# Mutating an antibody Fv against HypA, round by round

The target is the hydrogenase maturation factor HypA from Acidithiobacillus ferrooxidans: MHELSLCEGILQILEEQSRTQGFIQVHRVCLEIGALASVEPEALRFHFDVVTQGTLAEGSHLEIVTVPAQAWCLPCGEKVSVGQYFDACPQCGSRQLQVIAGEELRIQQLEVE

The starting Fv: VH: QVQLQESGPGLVKPSETLSLTCTVSGFYVIFNHWHWVRQAPGKGLEWLGVIRAIGGTHYNTPFTSRLTISVDTSKNQFSLKLSSVTAADTAVYYCARLASGDGEHWGQGTLVTVSS VL: EIVLTQSPDFQSVTPKEKVTITCRASQSVGFLLHWYQQKPDQSPKLLIKHVSELESGIPSRFSGSGSGTDFTLTINSLEAEDAATYYCQQSVEYPYTFGQGTKLEIK

In silico complex, binder last:
């Protein structure tokens, strides 16, 4: 399951950051998720709570922000924002889109002590 | 700053396995797609494959039976193994982060020579 | 697999002249066509992404155009430092492919 593996990877990052930056507790994690990343926010929150039990991030708040994907619209010749695969171009209605980005994730911010 | 650096043996004997590691700093391997590209002496660029943050690997057709790309999240590295090498596998090998919203980055390249 | 064919393979040019390198794709790549510069003993350097988007730090004498299957890299007023091999590359589908390269030398 993608969400469990992702949460384990996030925890590894938090533990490494704790060692290098000297904090001992994580209160909030702000995670940006690309709209096309195929990640279910509710499943991610569930697995995050389970994975972080007994760790420096136990009880922390996972804030998830979905970021629109980018695609080229072939008829328009312009970059457009899309929210899911097979969306129509918001400018012309065409479905001839070439996805450029939108599957990535990023930790935007941490609140720690 | 995102930096990529290849490491591994520069000389490999025929029929053995070529093994390289790319160390990533300034970014986390689990958040992106990571590529291997090679260039034989005096030749053009050849894309070998990719490992995606989520969703596995894809290899260039000639290499599907010999190539393995893997990730080590605890060391923030990704690796290449190419089995059953011949002199035709002599090349400079690059690790790279290609064509993303966060920019594009290449390692410096490492020459691997396949010779007896 | 998408084959990219560049023309010419080699060109010797005088400084300050305009240089045009073409890239033809065996099938449509839309706007997912990129141009790289590679100098001897260096990693490839991205010049232009998505046909015409100049990468940060690249001189404005470089430009790109085209769509679909036919693409052009133009160097306006060639500089001595532009002596290099140039590659086009598509990212529309795996395997990603490069053109065979165009080597530019300065007279």
């Amino acid at each position: 399951m993608h969400e469990l593996s992702l949460c384990e990877g996030i925890l590894q990052i938090l533990e490494e950051q704790s060692r290098t930056q000297g904090f001992i507790q994580v209160h909030r994690v702000c995670l940006e998720i690309g709209a096309l990343a195929s990640v279910e926010p509710e499943a991610l929150r569930f697995h995050f709570d389970v994975v972080t039990q007994g760790t420096l991030a136990e009880g922390s708040h996972l804030e998830i922000v979905t970021v629109p994907a980018q695609a080229w619209c072939l008829p328009c010749g312009e970059k457009v924002s899309v929210g899911q695969y097979f969306d129509a171009c918001p400018q012309c209605g065409s479905r001839q889109l070439q996805v450029i980005a939108g599957e990535e994730l990023r930790i935007q911010q941490l609140e720690v002590e | 700053q995102v930096q990529l650096q290849e490491s591994g043996p520069g000389l490999v004997k025929p029929s053995e396995t070529l093994s390289l590691t790319c160390t990533v700093s300034g970014f986390y391997v689990i958040f992106n797609h990571w590529h291997w590209v090679r260039q034989a002496p005096g030749k053009g660029l050849e894309w070998l494959g990719v490992i995606r943050a989520i969703g596995g690997t894809h290899y260039n057709t000639p290499f599907t039976s010999r190539l393995t790309i893997s990730v080590d999240t605890s060391k923030n590295q990704f690796s290449l193994k190419l089995s059953s090498v011949t002199a035709a596998d002599t090349a400079v090998y690059y690790c790279a982060r290609l064509a993303s919203g966060d920019g594009e980055h290449w390692g410096q390249g490492t020459l691997v020579t396949v010779s007896s | 697999e998408i084959v990219l064919t560049q023309s010419p393979d080699f060109q010797s040019v005088t400084p300050k002249e305009k240089v045009t390198i073409t890239c033809r794709a065996s099938q449509s790549v839309g706007f997912l066509l990129h141009w790289y510069q590679q100098k001897p003993d260096q990693s490839p350097k991205l010049l232009i992404k998505h046909v015409s988007e100049l990468e940060s730090g690249i001189p404005s004498r470089f430009s790109g155009s085209g769509s679909g299957t036919d693409f052009t890299l133009t160097i306006n007023s060639l500089e001595a430092e532009d002596a290099a091999t140039y590659y086009c590359q598509q990212s529309v589908e795996y395997p990603y492919t490069f053109g065979q390269g165009t080597k530019l030398e300065i007279k």

All structures and binding effects here are computed, and none is measured. Numbering is sequential along each chain.

On the target's helical face, heavy Tyr28, Ile30 and Phe31 gather around Ile13, with Phe31 also reaching the strand residues Leu105 and Ile107. The light chain meets target strands bearing Trp72, Lys79, Gln98 and Ile100. A nearby target loop carries the acidic Glu103 and Glu104.

Each round is compared with the parent sequence, the best design so far.

## Round 1: light F31Q

Light Phe31 rests against target Trp72, Leu74 and Gly77, with a backbone hydrogen bond to Gln98. The model says F31Q leaves the interface about as strong, so the parent sequence stays. Glutamine keeps the Trp72 contact and the backbone bond, suggesting that the ring is dispensable.

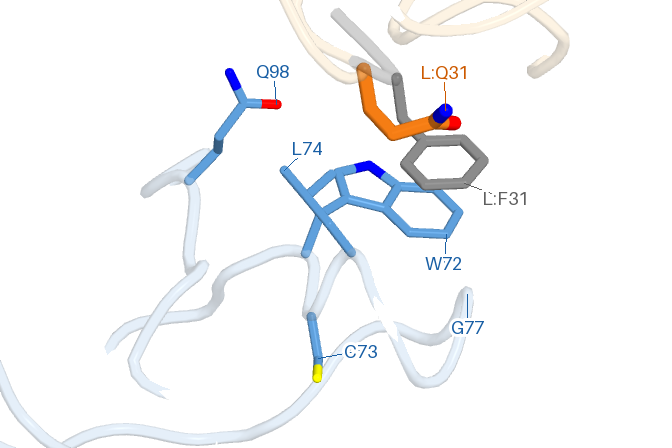
Light F31Q near target Trp72, Leu74 and Gln98, with the old side chain gray, the new one orange and target residues blue. Each close-up shows one of several predicted models, with close polar atoms joined by dashes; only those that persist from model to model count as bonds in the text.

## Round 2: heavy I54L

Heavy Ile54, in CDR-H2, touches target His2. According to the prediction, I54L makes the binder worse at holding the target, and it is dropped. No reliable pose emerges. Leucine is similarly hydrophobic, so its different branching may be the problem.

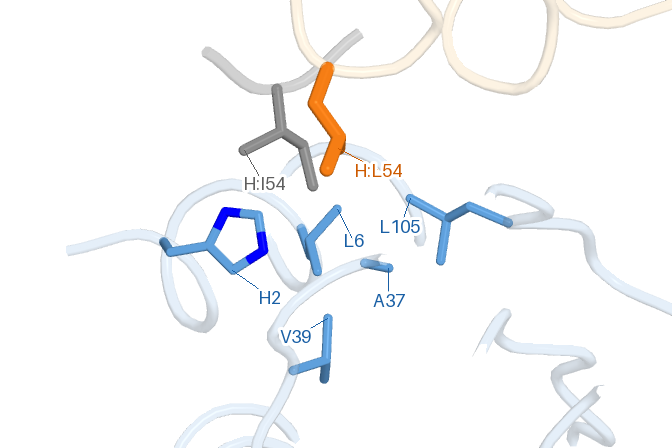
Heavy I54L near target His2, Leu6 and Val39.

## Round 3: heavy I54Y

I54Y offers target His2 an aromatic ring in place of the same isoleucine. Checked in silico, it looks like a downgrade, and isoleucine stays. The pose is again uncertain, though the ring may be hard to accommodate.

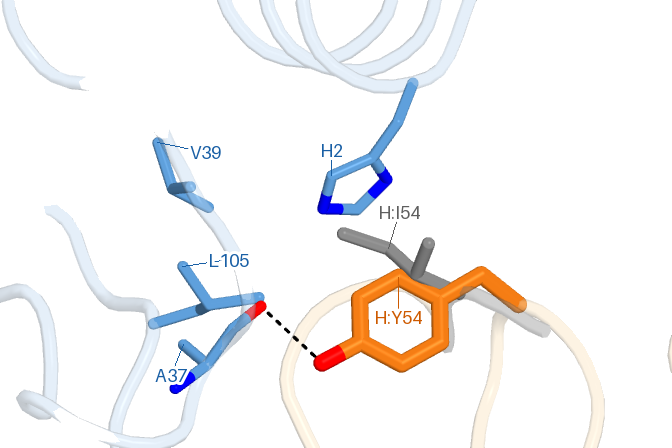
Heavy I54Y near target His2, Val39 and Leu105.

## Round 4: heavy G101E

Heavy Gly101, in CDR-H3, has no consistent target contact. The model says G101E strengthens the interface, and it enters the parent sequence. Glutamate lies against target Ala101. It shows no salt bridge, so the benefit may come from added packing.

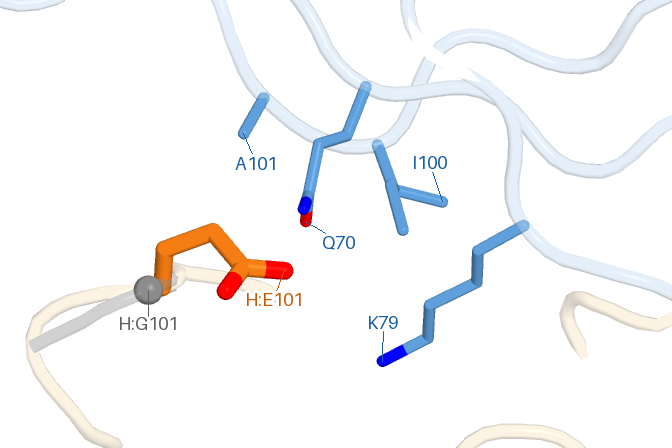
Heavy G101E near target Lys79, Ile100 and Ala101.

## Round 5: heavy Y28L, F31L, D102A and light H50E

Heavy Tyr28 contacts target Ile13 and Gln17, while heavy Phe31 covers Ile13, Leu105 and Ile107. Heavy Asp102 pairs with target Arg106, and light His50 meets Trp72 and Ile100. The prediction makes this variant far worse at holding the target, and it is discarded. It has no dependable pose. Losing three rings and a salt bridge plausibly hurts, but no single mutation can be blamed.

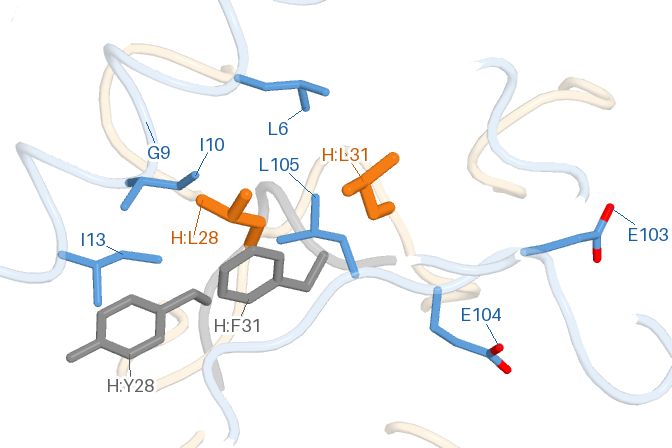
Heavy F31L and Y28L near target Ile10, Ile13 and Leu105.

## Round 6: heavy E101D

E101D shortens the heavy-chain glutamate lying against target Ala101. In silico it looks like a wash, so glutamate stays. Aspartate only grazes Ala101. Heavy His33 gains a hydrogen bond to target Glu103 as heavy Arg52 loses its salt bridge there, and such exchanges may cancel out.

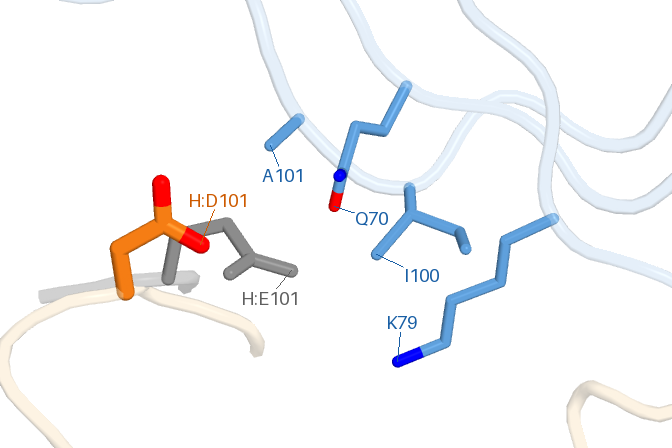
Heavy E101D near target Ile100 and Ala101.

## Round 7: light G30S

Light Gly30, in CDR-L1, just brushes target Leu74 and Gln98. The model says G30S greatly weakens the interface, and glycine stays. The binder cannot be placed reliably. This spot may lack room for a side chain, or need a backbone shape that glycine adopts easily.

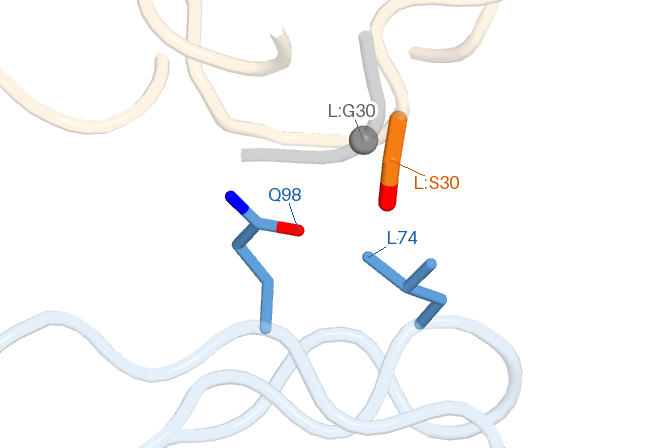
Light G30S near target Leu74 and Gln98.

## Round 8: heavy I30N

Heavy Ile30 sits over Gly9 in the target helix. According to the prediction, I30N makes the binder far worse at holding on, so it is dropped. No pose is trustworthy. A helical glycine leaves a shallow hollow, which probably suits isoleucine better than a polar amide.

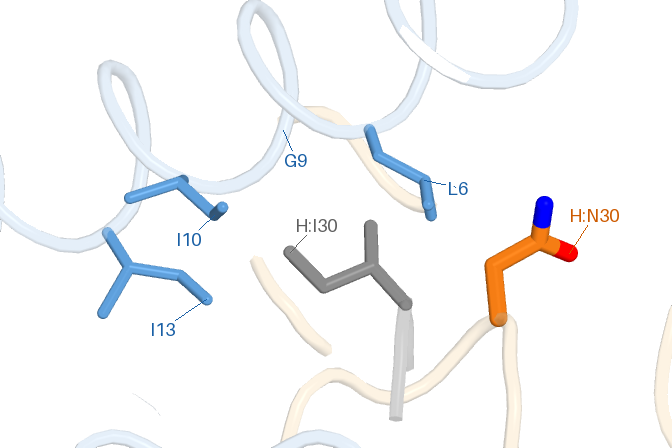
Heavy I30N near target Gly9 and Ile13.

## Round 9: heavy Y28W, N32R and light G30N, E53I

Heavy Tyr28 engages target Ile13 and Gln17, and heavy Asn32 skims Glu104. Light Gly30 brushes target Leu74 and Gln98, and light Glu53 forms a salt bridge with Lys79. Checked in silico, the set looks like a large downgrade and is left behind. Without a credible pose the cause is unclear, though replacing light Gly30 was already costly in round 7.

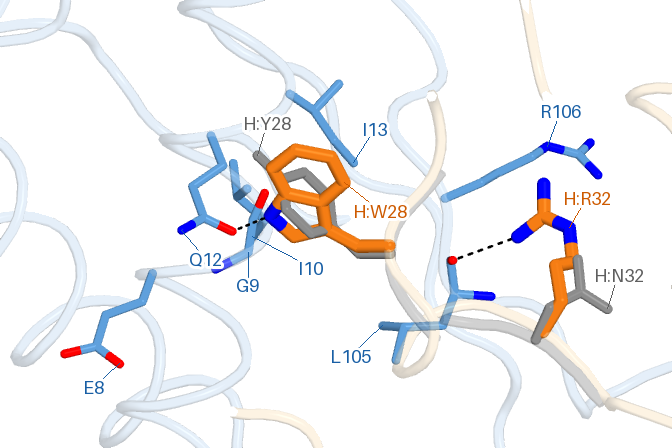
Heavy Y28W and N32R near target Gln12, Ile13 and Leu105, with the old binder laid onto the new pose.

## Round 10: heavy A99I

Heavy Ala99 makes only glancing contact with target Ile100. The model says A99I leaves interface strength about unchanged, and alanine stays. Isoleucine finds no steady partner, which may explain why the extra bulk adds nothing.

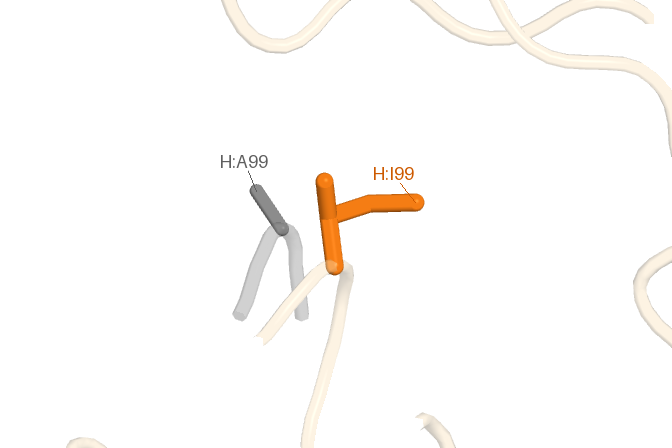
Heavy A99I, with no target residue close enough to draw.

## Round 11: light L32H

Light Leu32 leans against target Gln98. L32H is predicted to make the binder far worse at holding the target, so leucine stays. The pose is unresolved, but a flat, polar ring may fit poorly where leucine sat.

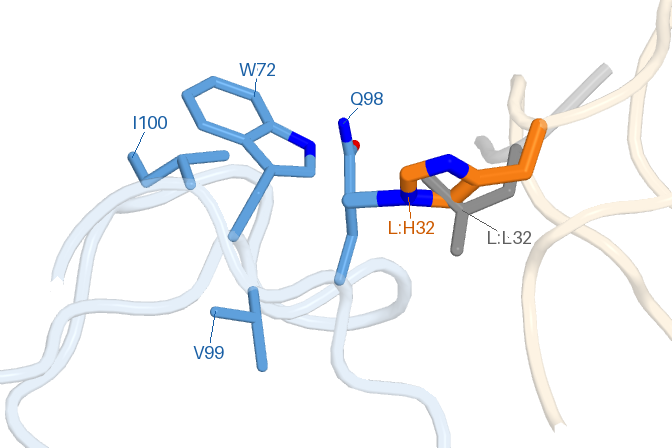
Light L32H near target Trp72, Gln98 and Ile100.

## Round 12: heavy Y28F, H33R, I54H and light V29Y

Heavy Tyr28 meets target Ile13 and Gln17, heavy His33 skims Glu103 and Glu104, and heavy Ile54 touches His2 and Leu6. Light Val29 makes a backbone hydrogen bond to target Gln98. In silico the set looks like a wash, and the parent sequence stands.

The pose shifts. Heavy Phe28 covers target Leu6, Gly9, Ile10 and Ile13, heavy Arg33 forms a salt bridge with Glu103, heavy His54 meets Met1, and light Tyr29 meets Leu74. Heavy Phe31 loses target Ile13 and Ile107, so gains and losses may balance.

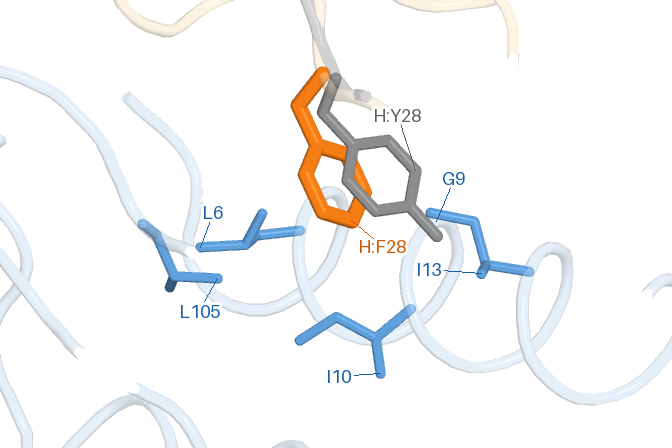
Heavy Y28F near target Leu6, Ile10 and Ile13, with the old binder laid onto the new pose.

## Round 13: heavy N32Q, I54G and light F31R, V92T

Heavy Asn32 skims target Glu104, and heavy Ile54 touches His2 and Leu6. Light Phe31 covers target Trp72, Leu74 and Gly77, while light Val92 hardly reaches Gln98. The model says the set strengthens the interface, and all four mutations join the parent sequence.

The longer heavy Gln32 packs against target Glu104, while heavy Gly54 nearly lets go of His2 and Leu6. Light Arg31 keeps target Trp72, Leu74 and the backbone bond to Gln98. Light Thr92, which brings a hydroxyl, also hydrogen-bonds to Gln98. Elsewhere, heavy Phe31 gains target Ile10 and a backbone-to-backbone bond with Leu105. Better polar pairing may contribute, but no mutation can be credited alone.

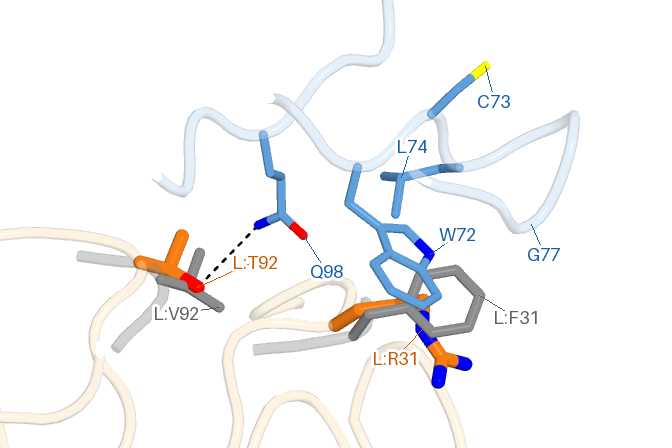
Light F31R and V92T near target Trp72, Leu74 and Gln98.

## Round 14: heavy H33S

Heavy His33 now lies against target Glu103 and Glu104, with a backbone bond to the latter. According to the prediction, H33S makes the binder no better or worse at holding the target, and histidine stays. Serine scarcely reaches Glu104, so the ring's contacts seem to add little.

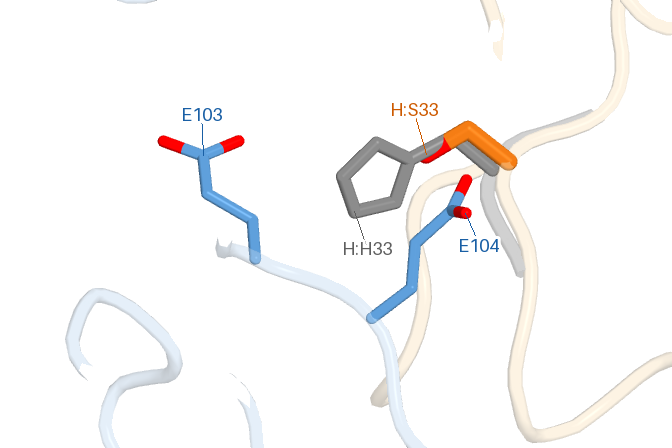
Heavy H33S near target Glu103 and Glu104.

## Round 15: heavy Q32E, A53V, G54I and light R31Y

Heavy Gln32 contacts target Glu104, heavy Ala53 skims Glu103 through Leu105, and heavy Gly54 grazes His2 and Leu6. Light Arg31 lies on target Trp72 and Leu74. Checked in silico, the set looks like a downgrade and is not kept.

Heavy Val53 meets target Ser5, heavy Ile54 packs broadly around His2 and Val39, and light Tyr31 adds Gly77. However, heavy Glu32 loses target Glu104, and heavy Phe31 loses Ile10 and its bond to Leu105. Repulsion between the two glutamates is one possible cause.

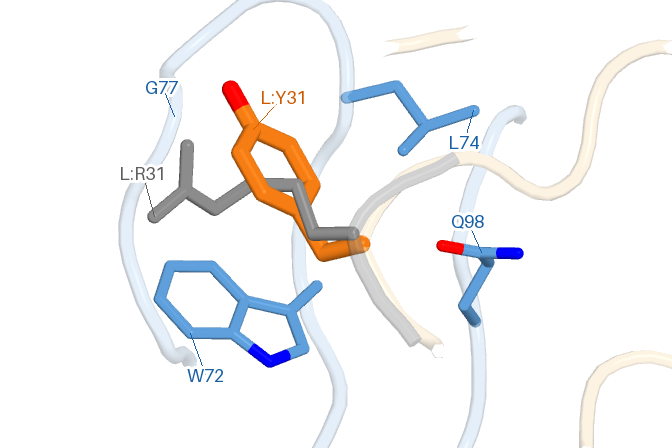
Light R31Y near target Trp72, Leu74 and Gly77.

## Round 16: heavy Y28Q

Heavy Tyr28 rests on target Ile13 and hydrogen-bonds to Gln17. The model says Y28Q weakens the interface, so tyrosine stays. Glutamine touches target Gly9 and Ile13 and bonds to Gln12 instead, while heavy Phe31 loses Ile10 and light Thr92 loses its Gln98 bond. Tyrosine may seat the whole binder better.

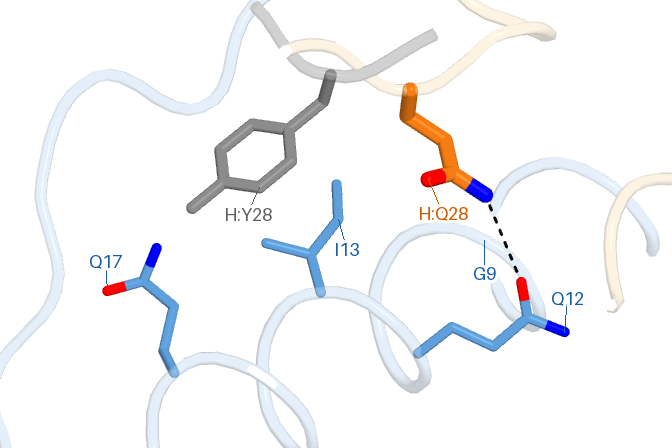
Heavy Y28Q near target Gln12, Ile13 and Gln17.

## Round 17: heavy A53V

Heavy Ala53, at the fringe of target Glu103, Glu104 and Leu105, now changes alone. According to the prediction, A53V makes the binder better at holding the target, and it is kept. Valine packs against Glu104, probably filling a small gap. Its contact differed in round 15, which suggests that its value depends on its neighbors.

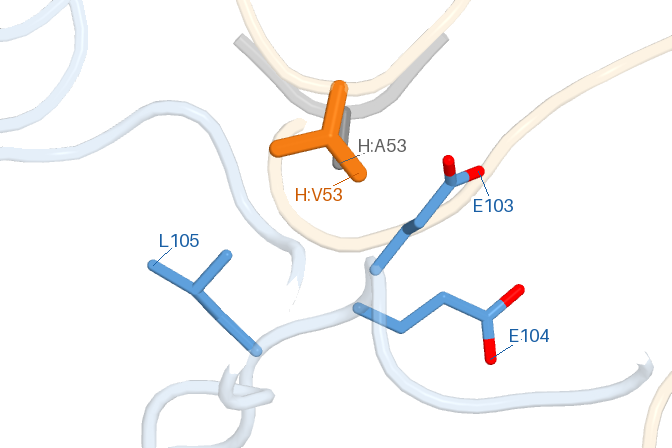
Heavy A53V near target Glu103, Glu104 and Leu105.

## The resulting design

The best design is predicted to bind far better than the start. It carries heavy N32Q, A53V, I54G and G101E, with light F31R and V92T.

Its sequence: VH: QVQLQESGPGLVKPSETLSLTCTVSGFYVIFQHWHWVRQAPGKGLEWLGVIRVGGGTHYNTPFTSRLTISVDTSKNQFSLKLSSVTAADTAVYYCARLASEDGEHWGQGTLVTVSS VL: EIVLTQSPDFQSVTPKEKVTITCRASQSVGRLLHWYQQKPDQSPKLLIKHVSELESGIPSRFSGSGSGTDFTLTINSLEAEDAATYYCQQSTEYPYTFGQGTKLEIK

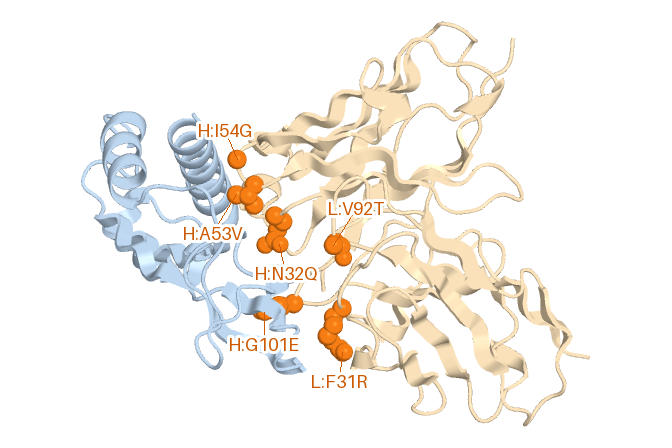
The final complex, with the target pale blue, the binder pale orange and side chains that differ from the start as orange spheres.

## What HypA wants from a binder

The predictions favor a hydrophobic CDR-H1 against the target helix and adjoining strand: heavy Tyr28 spanning Ile13 and Gln17, heavy Ile30 over Gly9, and heavy Phe31 among Ile10, Ile13, Leu105 and Ile107. They also favor modest added packing, from heavy Val53 at target Glu104 and heavy Glu101 at target Ala101, where aspartate does about as well. Neutral heavy Gln32 and small heavy Gly54 are supported only as part of a group.

On the light chain, the favored design surrounds target Gln98 with backbone bonds from Val29 and Arg31, packing from Leu32 and a hydrogen bond from Thr92. Light His50 covers target Trp72 and Ile100, and light Glu53 pairs with Lys79. Light position 31 and heavy positions 33 and 99 tolerate some change.

The predictions argue against adding a side chain at light Gly30, histidine at light 32, amides at heavy 28 or 30, and leucine or tyrosine at heavy 54. They also caution against replacing several established contacts in a way that strips out rings and salt bridges together.